# A nanobody against an archaeal HxlR-type protein

How does a binder cover a surface that is both oily and charged? On this helix-turn-helix HxlR-type domain-containing protein from a Thermoprotei archaeon, the largely helical site mixed leucine, isoleucine and valine with glutamate and arginine. Burying nonpolar groups is generally favorable, whereas burying a charge without a partner is costly.

Target sequence: MGRRIRVVCPYCKQAFYVDVPLERRKGAGAHYAKQIKKLSPLHEEILQLLAEYGPCTKRRLGGLLAQRGRRISGNSLSGRLSELLGMGLVKCYRTEVREVDPETKKFRFVKKPVWELTEKGVEYILFKLGIDPL

Starting nanobody: EVQLVESGGGLVQAGGSLRLSCAASGSTFTFLYAGWYRQAPGKQRVVVASIFGGGYIDYSNSVKGRFTISRDNAKNTVYLQMNSLKPEDTAVYYCWLLDRNKRHYWGQGTQVTVSS

Structure prediction before any mutation:
């Protein structure tokens, strides 16, 4: 049981309806309509990167943002992530990630915080992709 | 530029299975959202399964538990495994990809016919 969103192709101009995730999830209901209006472009880029690439360390998010022309300090990125966490749109947990040891140049596994969309974050991105007033 | 090619459709008896494939070509396969849509005769095209690039998946209620969407990044391919097929699953199935720049791409469609 899901919500239907109208999607219009910018190239062929066809309109289609997309069923979105169920609304019965806890905390997802009426509140996130308000939150849509409060997010900055940078918050939305972070959410889109997590939708596109899955769970990311802060360092990887910073690199992906830089590839899109957004250079941001680590402290500023931490602030944006904390704001998204407080809104319930992302979560943070520690897990093993693979990196190159700068001394040996060999791979190693290190536990680092990673950031991931919550179910509410996924719903937000779906709304951003498909909500058009008729 | 991305081109999508669907395959795997056909005629199958009720209760049977099919696996649809959607191969993407033309550039590095990166997408924000991909999905399988179907259009039954006389009806609007509707989504049956979707997947974000990061692995988040959703299904319509009519296919949940019977259909499985997946992706293979090495082959630049999105799949739809369809089990326990019913006559009401008869439709043209389309693969859809939305990239990070909000451009979208449709496959040509593949016919799935489920006989009783």
């Amino acid at each position: 049981m899901g919500r239907r969103i109208r999607v219009v192709c910018p190239y062929c101009k066809q309109a289609f309806y997309v069923d979105v995730p169920l609304e019965r999830r806890k905390g997802a209901g009426a509140h996130y309509a308000k939150q849509i209006k409060k997010l900055s472009p940078l918050h939305e880029e972070i959410l889109q990167l997590l939708a596109e690439y899955g769970p990311c360390t802060k360092r990887r998010l910073g690199g992906l943002l830089a590839q899109r022309g957004r250079r941001i300090s680590g402290n500023s990125l931490s602030g944006r992530l904390s704001e998204l966490l407080g809104m319930g749109l992302v979560k943070c947990y520690r897990t093993e990630v693979r990196e190159v040891d700068p001394e040996t140049k060999k791979f190693r596994f290190v536990k680092k915080p990673v950031w991931e969309l919550t179910e509410k974050g996924v719903e937000y991105i779906l709304f951003k992709l498909g909500i058009d007033p008729l | 530029e991305v081109q999508l090619v669907e395959s795997g459709g056909g005629l199958v008896q009720a209760g049977g299975s099919l696996r649809l494939s959607c191969a993407a070509s033309g550039s590095t396969f990166t997408f924000l959202y991909a999905g399988w849509y179907r259009q039954a005769p006389g009806k609007q095209r509707v989504v049956v399964a979707s997947i974000f690039g990061g692995g988040y998946i959703d299904y319509s209620n009519s296919v949940k538990g019977r259909f499985t969407i997946s992706r293979d990044n090495a082959k630049n391919t999105v799949y739809l495994q369809m089990n326990s097929l019913k006559p009401e699953d008869t439709a043209v199935y389309y693969c859809w990809l939305l990239d990070r720049n909000k451009r979208h791409y449709w496959g040509q469609g593949t016919q799935v016919t489920v006989s009783s």

Every structure and outcome here came from a prediction model, and binding was never measured. Residues are numbered sequentially along each chain, without an antibody numbering scheme. All swaps were in the binder, each round building on the running best.

## The CDR2 turn

Round 1 tried G54N. The binder's G54 made backbone-to-backbone hydrogen bonds with target A51 and E52. The swap was expected to reduce affinity. No reliable pose emerged, perhaps because such a close approach left little room for a side chain.

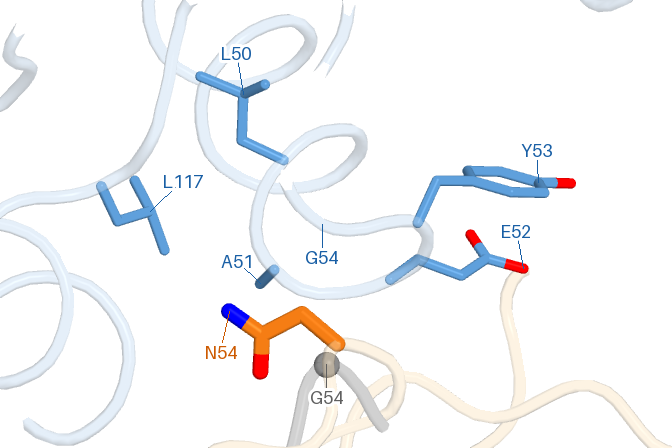
G54N near target A51 and E52, with the old side chain gray, the new one orange and target residues blue. Dashes in these pictures mark polar contacts in a single prediction; only those that persist from model to model count as bonds in the text.

Round 2 put leucine at the same hydrogen-bonding position, G54L. It scored below the running best, again without a dependable pose. With polar and nonpolar replacements faring alike, glycine's small size or backbone freedom probably mattered, and it stayed.

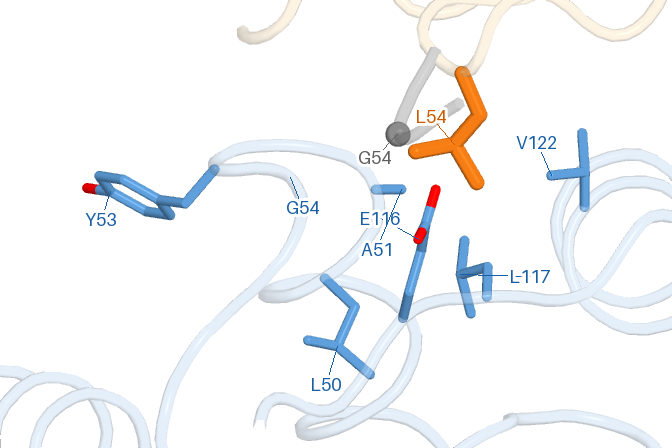
G54L near target L50, A51 and Y53.

## CDR3 and the target's helices

Round 3 combined L98V and R100P. Binder L98 rested on target L129. Binder R100 hydrogen-bonded through its backbone to target Q48 and formed a salt bridge with E52, but also lay near the positive R68. The pair was expected to enhance affinity greatly and became the running best. In a shifted pose, V98 grazed target L129 and I131, while P100 kept the Q48 bond and lay against E52. Relief of charge repulsion or a stiffer loop may have outweighed the lost salt bridge, though neither swap was tested alone.

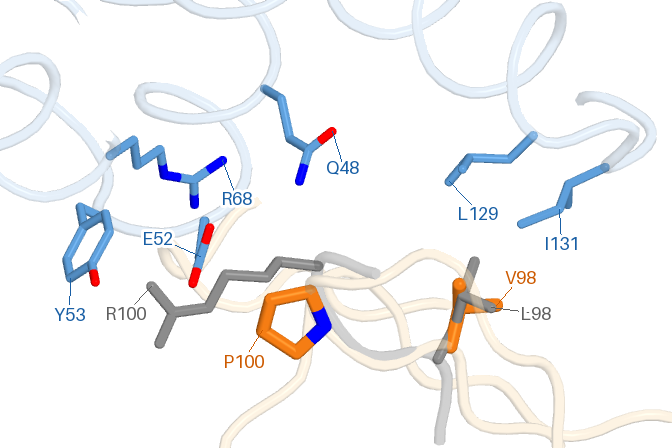
R100P and L98V with target Q48, E52, R68, L129 and I131.

## CDR1 and the CDR2 strands

Round 4 paired L32V with D58E. Binder L32 touched target Q48, A51, E52 and L129, and D58 touched L134. Predicted affinity was essentially unchanged, so neither was kept. The pose moved: V32 reached only Q48 and L129, E58 stayed on L134, and binder G53 gained a backbone hydrogen bond to target A51. Gains and losses may have cancelled.

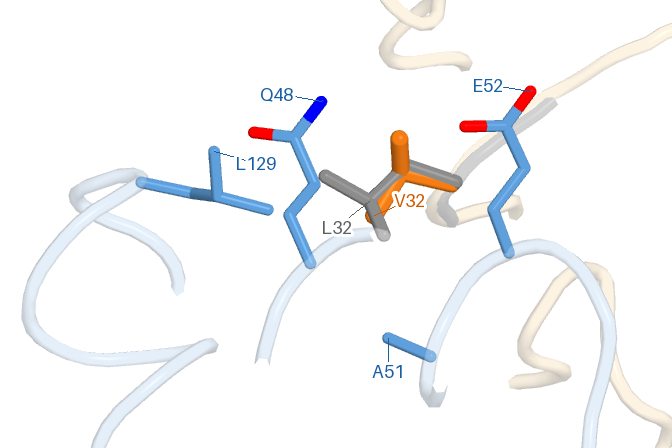
L32V with target Q48, A51, E52 and L129, the old binder overlaid on the new pose.

Round 5 introduced S50T and P100D. Binder S50 brushed target L134, while P100 met Q48 and E52. This variant scored far below the running best and could not be placed reliably. Aspartate beside the negative E52 was a plausible cause, although threonine may have contributed.

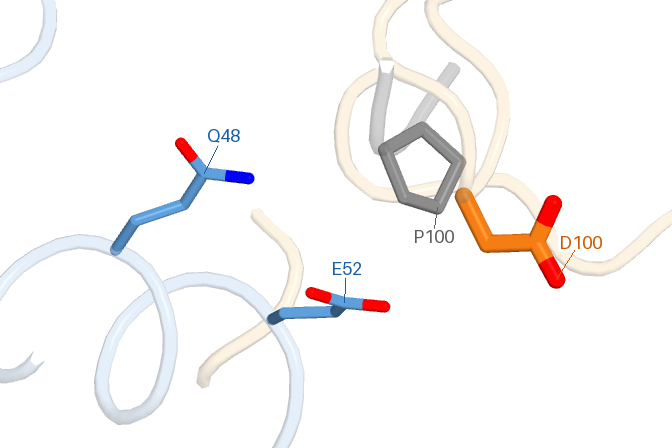
P100D with target Q48 and E52, the variant overlaid on the earlier pose.

Round 6 changed two aromatics with F52S and Y56M. Binder F52 covered target A51, V122, I125 and L126, and Y56 leaned on V122. The swaps were expected to hurt badly. The model found no convincing pose. Serine probably left the hydrophobic patch uncovered, but methionine's share could not be separated.

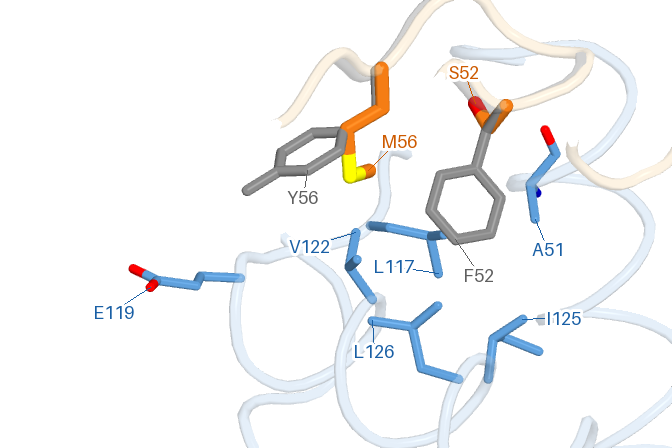
F52S and Y56M with target A51, V122, I125 and L126, the variant overlaid on the earlier pose.

In round 7, G53Y and Y59Q replaced light contacts, binder G53 with target A51 and E52, and Y59 with L134. A large reduction in affinity was expected. The pose became uncertain, possibly because tyrosine crowded the turn, though the other swap could also have mattered.

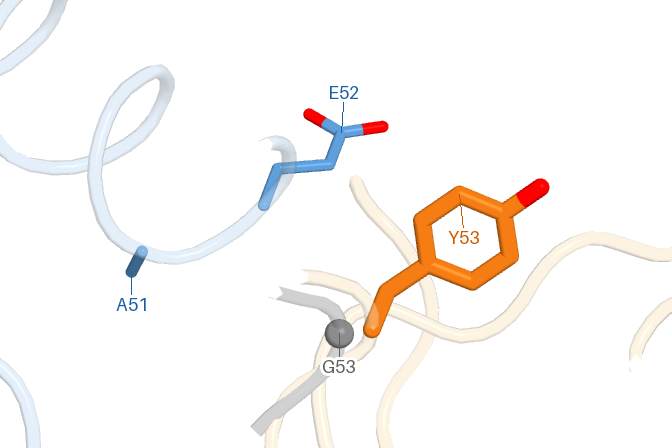
G53Y beside target A51 and E52.

## Positions 32, 33 and 56

Round 8 brought L32I and Y56R. Binder L32 still contacted target Q48, A51, E52 and L129, and Y56 contacted V122. The pair scored above the running best and replaced it. In the new pose, I32 touched Q48 and L129, while R56 kept V122 and formed a salt bridge with target E119. Binder R45 gained a salt bridge to target D132 and V98 settled on L129, although F52 lost I125. Arginine plausibly suited this edge, offering a hydrocarbon stem to valine and a charged tip to glutamate, but the credit belonged to the pair.

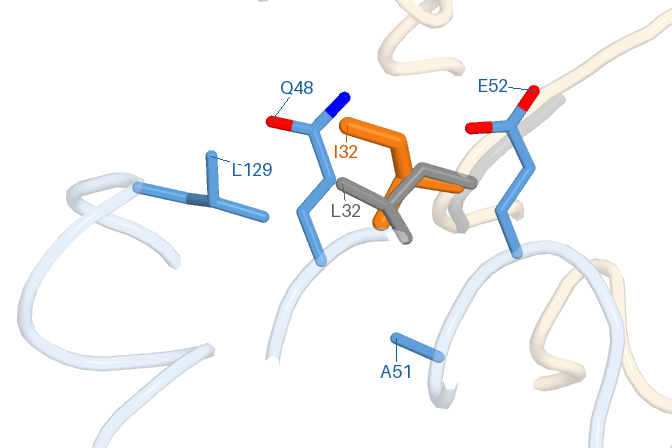
L32I with target Q48, A51, E52 and L129, the old binder overlaid on the new pose.

Round 9 tested Y33A and R56Y. Binder Y33 lay on target L126 and I131, while R56 engaged E119 and V122. Together they were expected to reduce affinity sharply. The binder shifted, leaving A33 barely reaching target L129. Y56 spread over target A51, G54, E116, L117 and V122 and hydrogen-bonded to the L117 backbone, but the salt bridges to E119 and D132 vanished, as did packing on L134. Those losses, or alanine's poor reach, apparently outweighed the broader tyrosine contact.

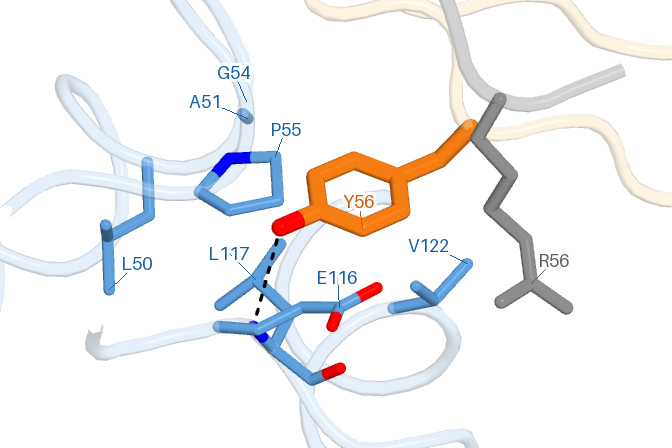
R56Y with target A51, G54, E116, L117 and V122.

Round 10 combined Y33P, at the residue touching target L126 and I131, with G54N, at the glycine bonded to A51 and E52. The result scored well below the running best and had no trustworthy pose. G54N had already been unfavorable alone, and proline may also have distorted the backbone.

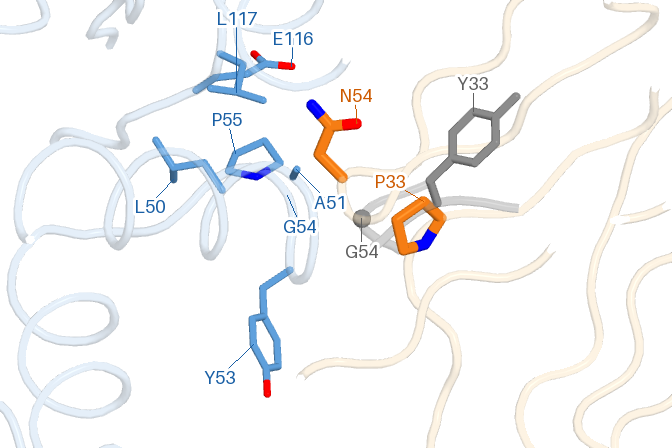
Y33P and G54N with target L50, A51 and Y53, the variant overlaid on the earlier pose.

Round 11 made I32Y and G54K. Binder I32 contacted target Q48 and L129, and binder G54 held its backbone bonds. This pair was expected to hurt severely. No reliable complex was predicted. Losing the glycine was a likely cause, which left tyrosine's effect unresolved.

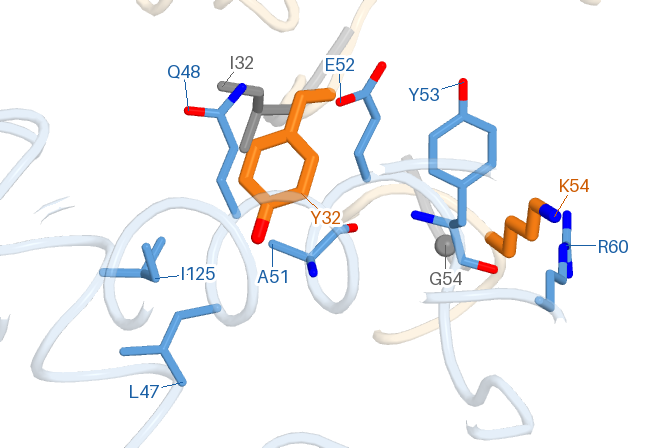
I32Y and G54K with target Q48, A51 and E52, the variant overlaid on the earlier pose.

Round 12 tested Y33I alone, replacing the ring on target L126 and I131. It was expected to help and was carried forward. I33 only skimmed L126, L129 and I131. Binder H104 gained contact with I131, while V98 lost it and the R45 salt bridge disappeared. These contacts did not clearly explain the gain; a medium-sized hydrophobic residue may simply have fitted better.

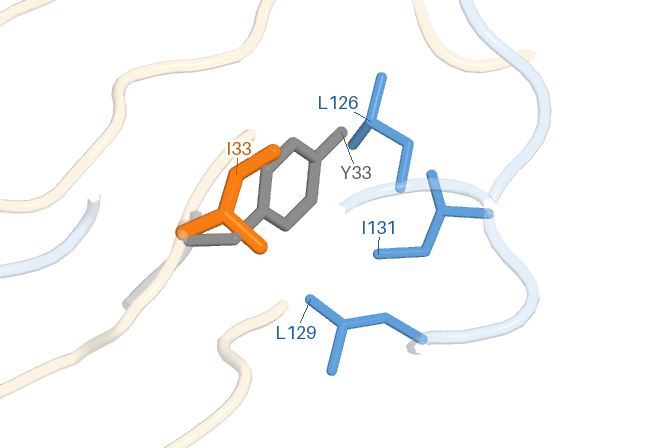
Y33I with target L126, L129 and I131.

## The edges of the interface

Round 13 joined D58L and K102Q, at binder residues resting on target L134 and L129, respectively. It scored level with the running best, which stood. Both contacts survived a shift in pose, and Q102 added a hydrogen bond to target Q48. Binder R56 traded target E119 for E116 and the L117 backbone, while H104 lost I131. The exchanges seemed to balance.

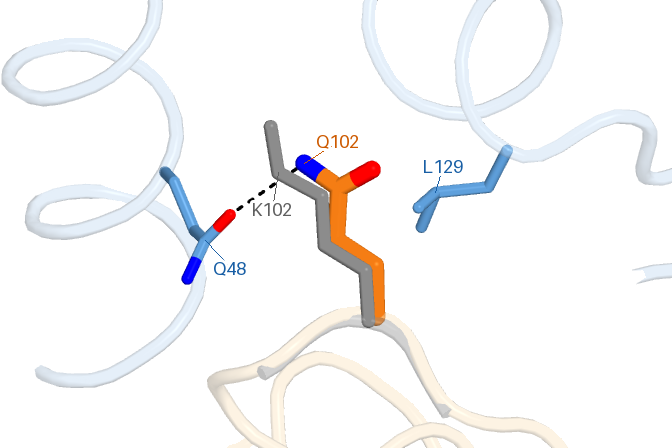
K102Q with target Q48 and L129, the old binder overlaid on the new pose.

## The turn and the flanking loops

Round 14 applied G53Y and G54I. Both binder glycines now made backbone hydrogen bonds with target A51, and the second also with E52. Affinity was expected to fall steeply. No credible pose remained, consistent with bulky side chains obstructing the backbone pairing.

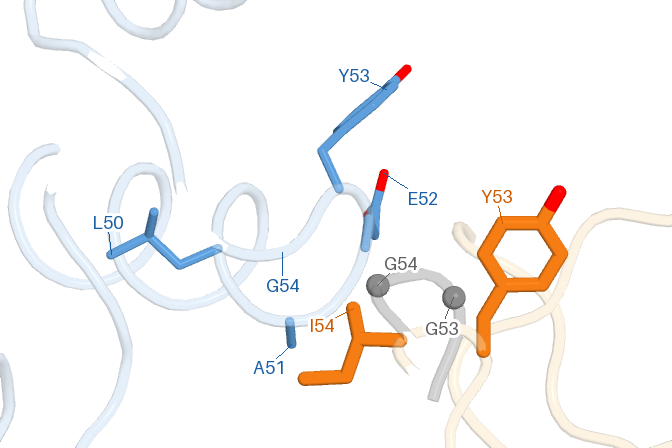
G53Y and G54I with target L50, A51, E52 and Y53.

Round 15 paired F29S with K102Q. Binder F29 had no persistent target contact, and K102 touched target L129. The swaps were expected neither to help nor to hurt, and were left out. S29 likewise made no steady contact, while Q102 kept L129 and again bonded to Q48. An exposed hydrogen bond competes with water, so it may have added little.

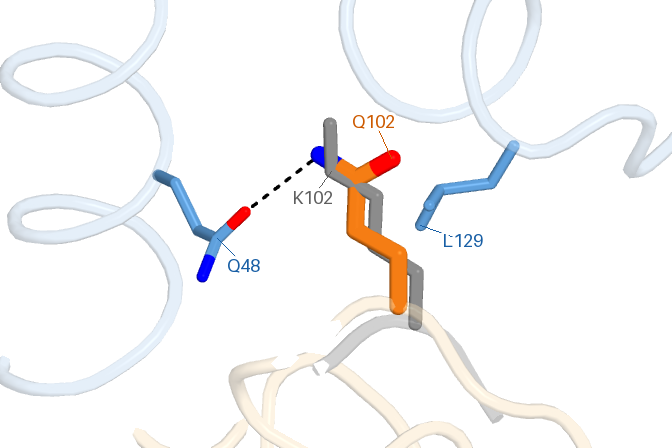
K102Q with target Q48 and L129.

## What this target wants

The best design came from round 12 and carried L32I, Y33I, Y56R, L98V and R100P. It scored far above the start, with a confidently predicted interface.

Final nanobody: EVQLVESGGGLVQAGGSLRLSCAASGSTFTFIIAGWYRQAPGKQRVVVASIFGGGRIDYSNSVKGRFTISRDNAKNTVYLQMNSLKPEDTAVYYCWLVDPNKRHYWGQGTQVTVSS

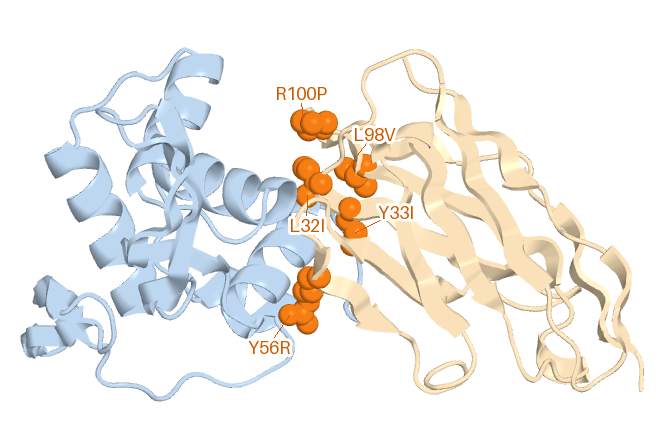
The final complex, target pale blue and binder pale orange, with side chains that differ from the start as orange spheres.

The predictions favored glycine at binder positions 53 and 54, pairing backbones with target A51 and E52; the evidence was strongest for 54. They also favored hydrophobic cover: binder F52 over target A51, V122 and L126, I32 and V98 against L129, and isoleucine over tyrosine at 33. Binder V47, W96 and H104 extended that cover to target L134 and I131.

Near the target's charges, the preferred design placed binder R56 by E119 and the uncharged P100 by Q48 and E52, though both arrived in paired swaps. Binder positions 29, 58 and 102 appeared tolerant of the changes tried.

The predictions argued against any tested side chain at binder position 54. Less directly, since these came in pairs, they argued against bulk at 53, a small polar residue at 52, alanine or proline at 33, and a negative charge at 100.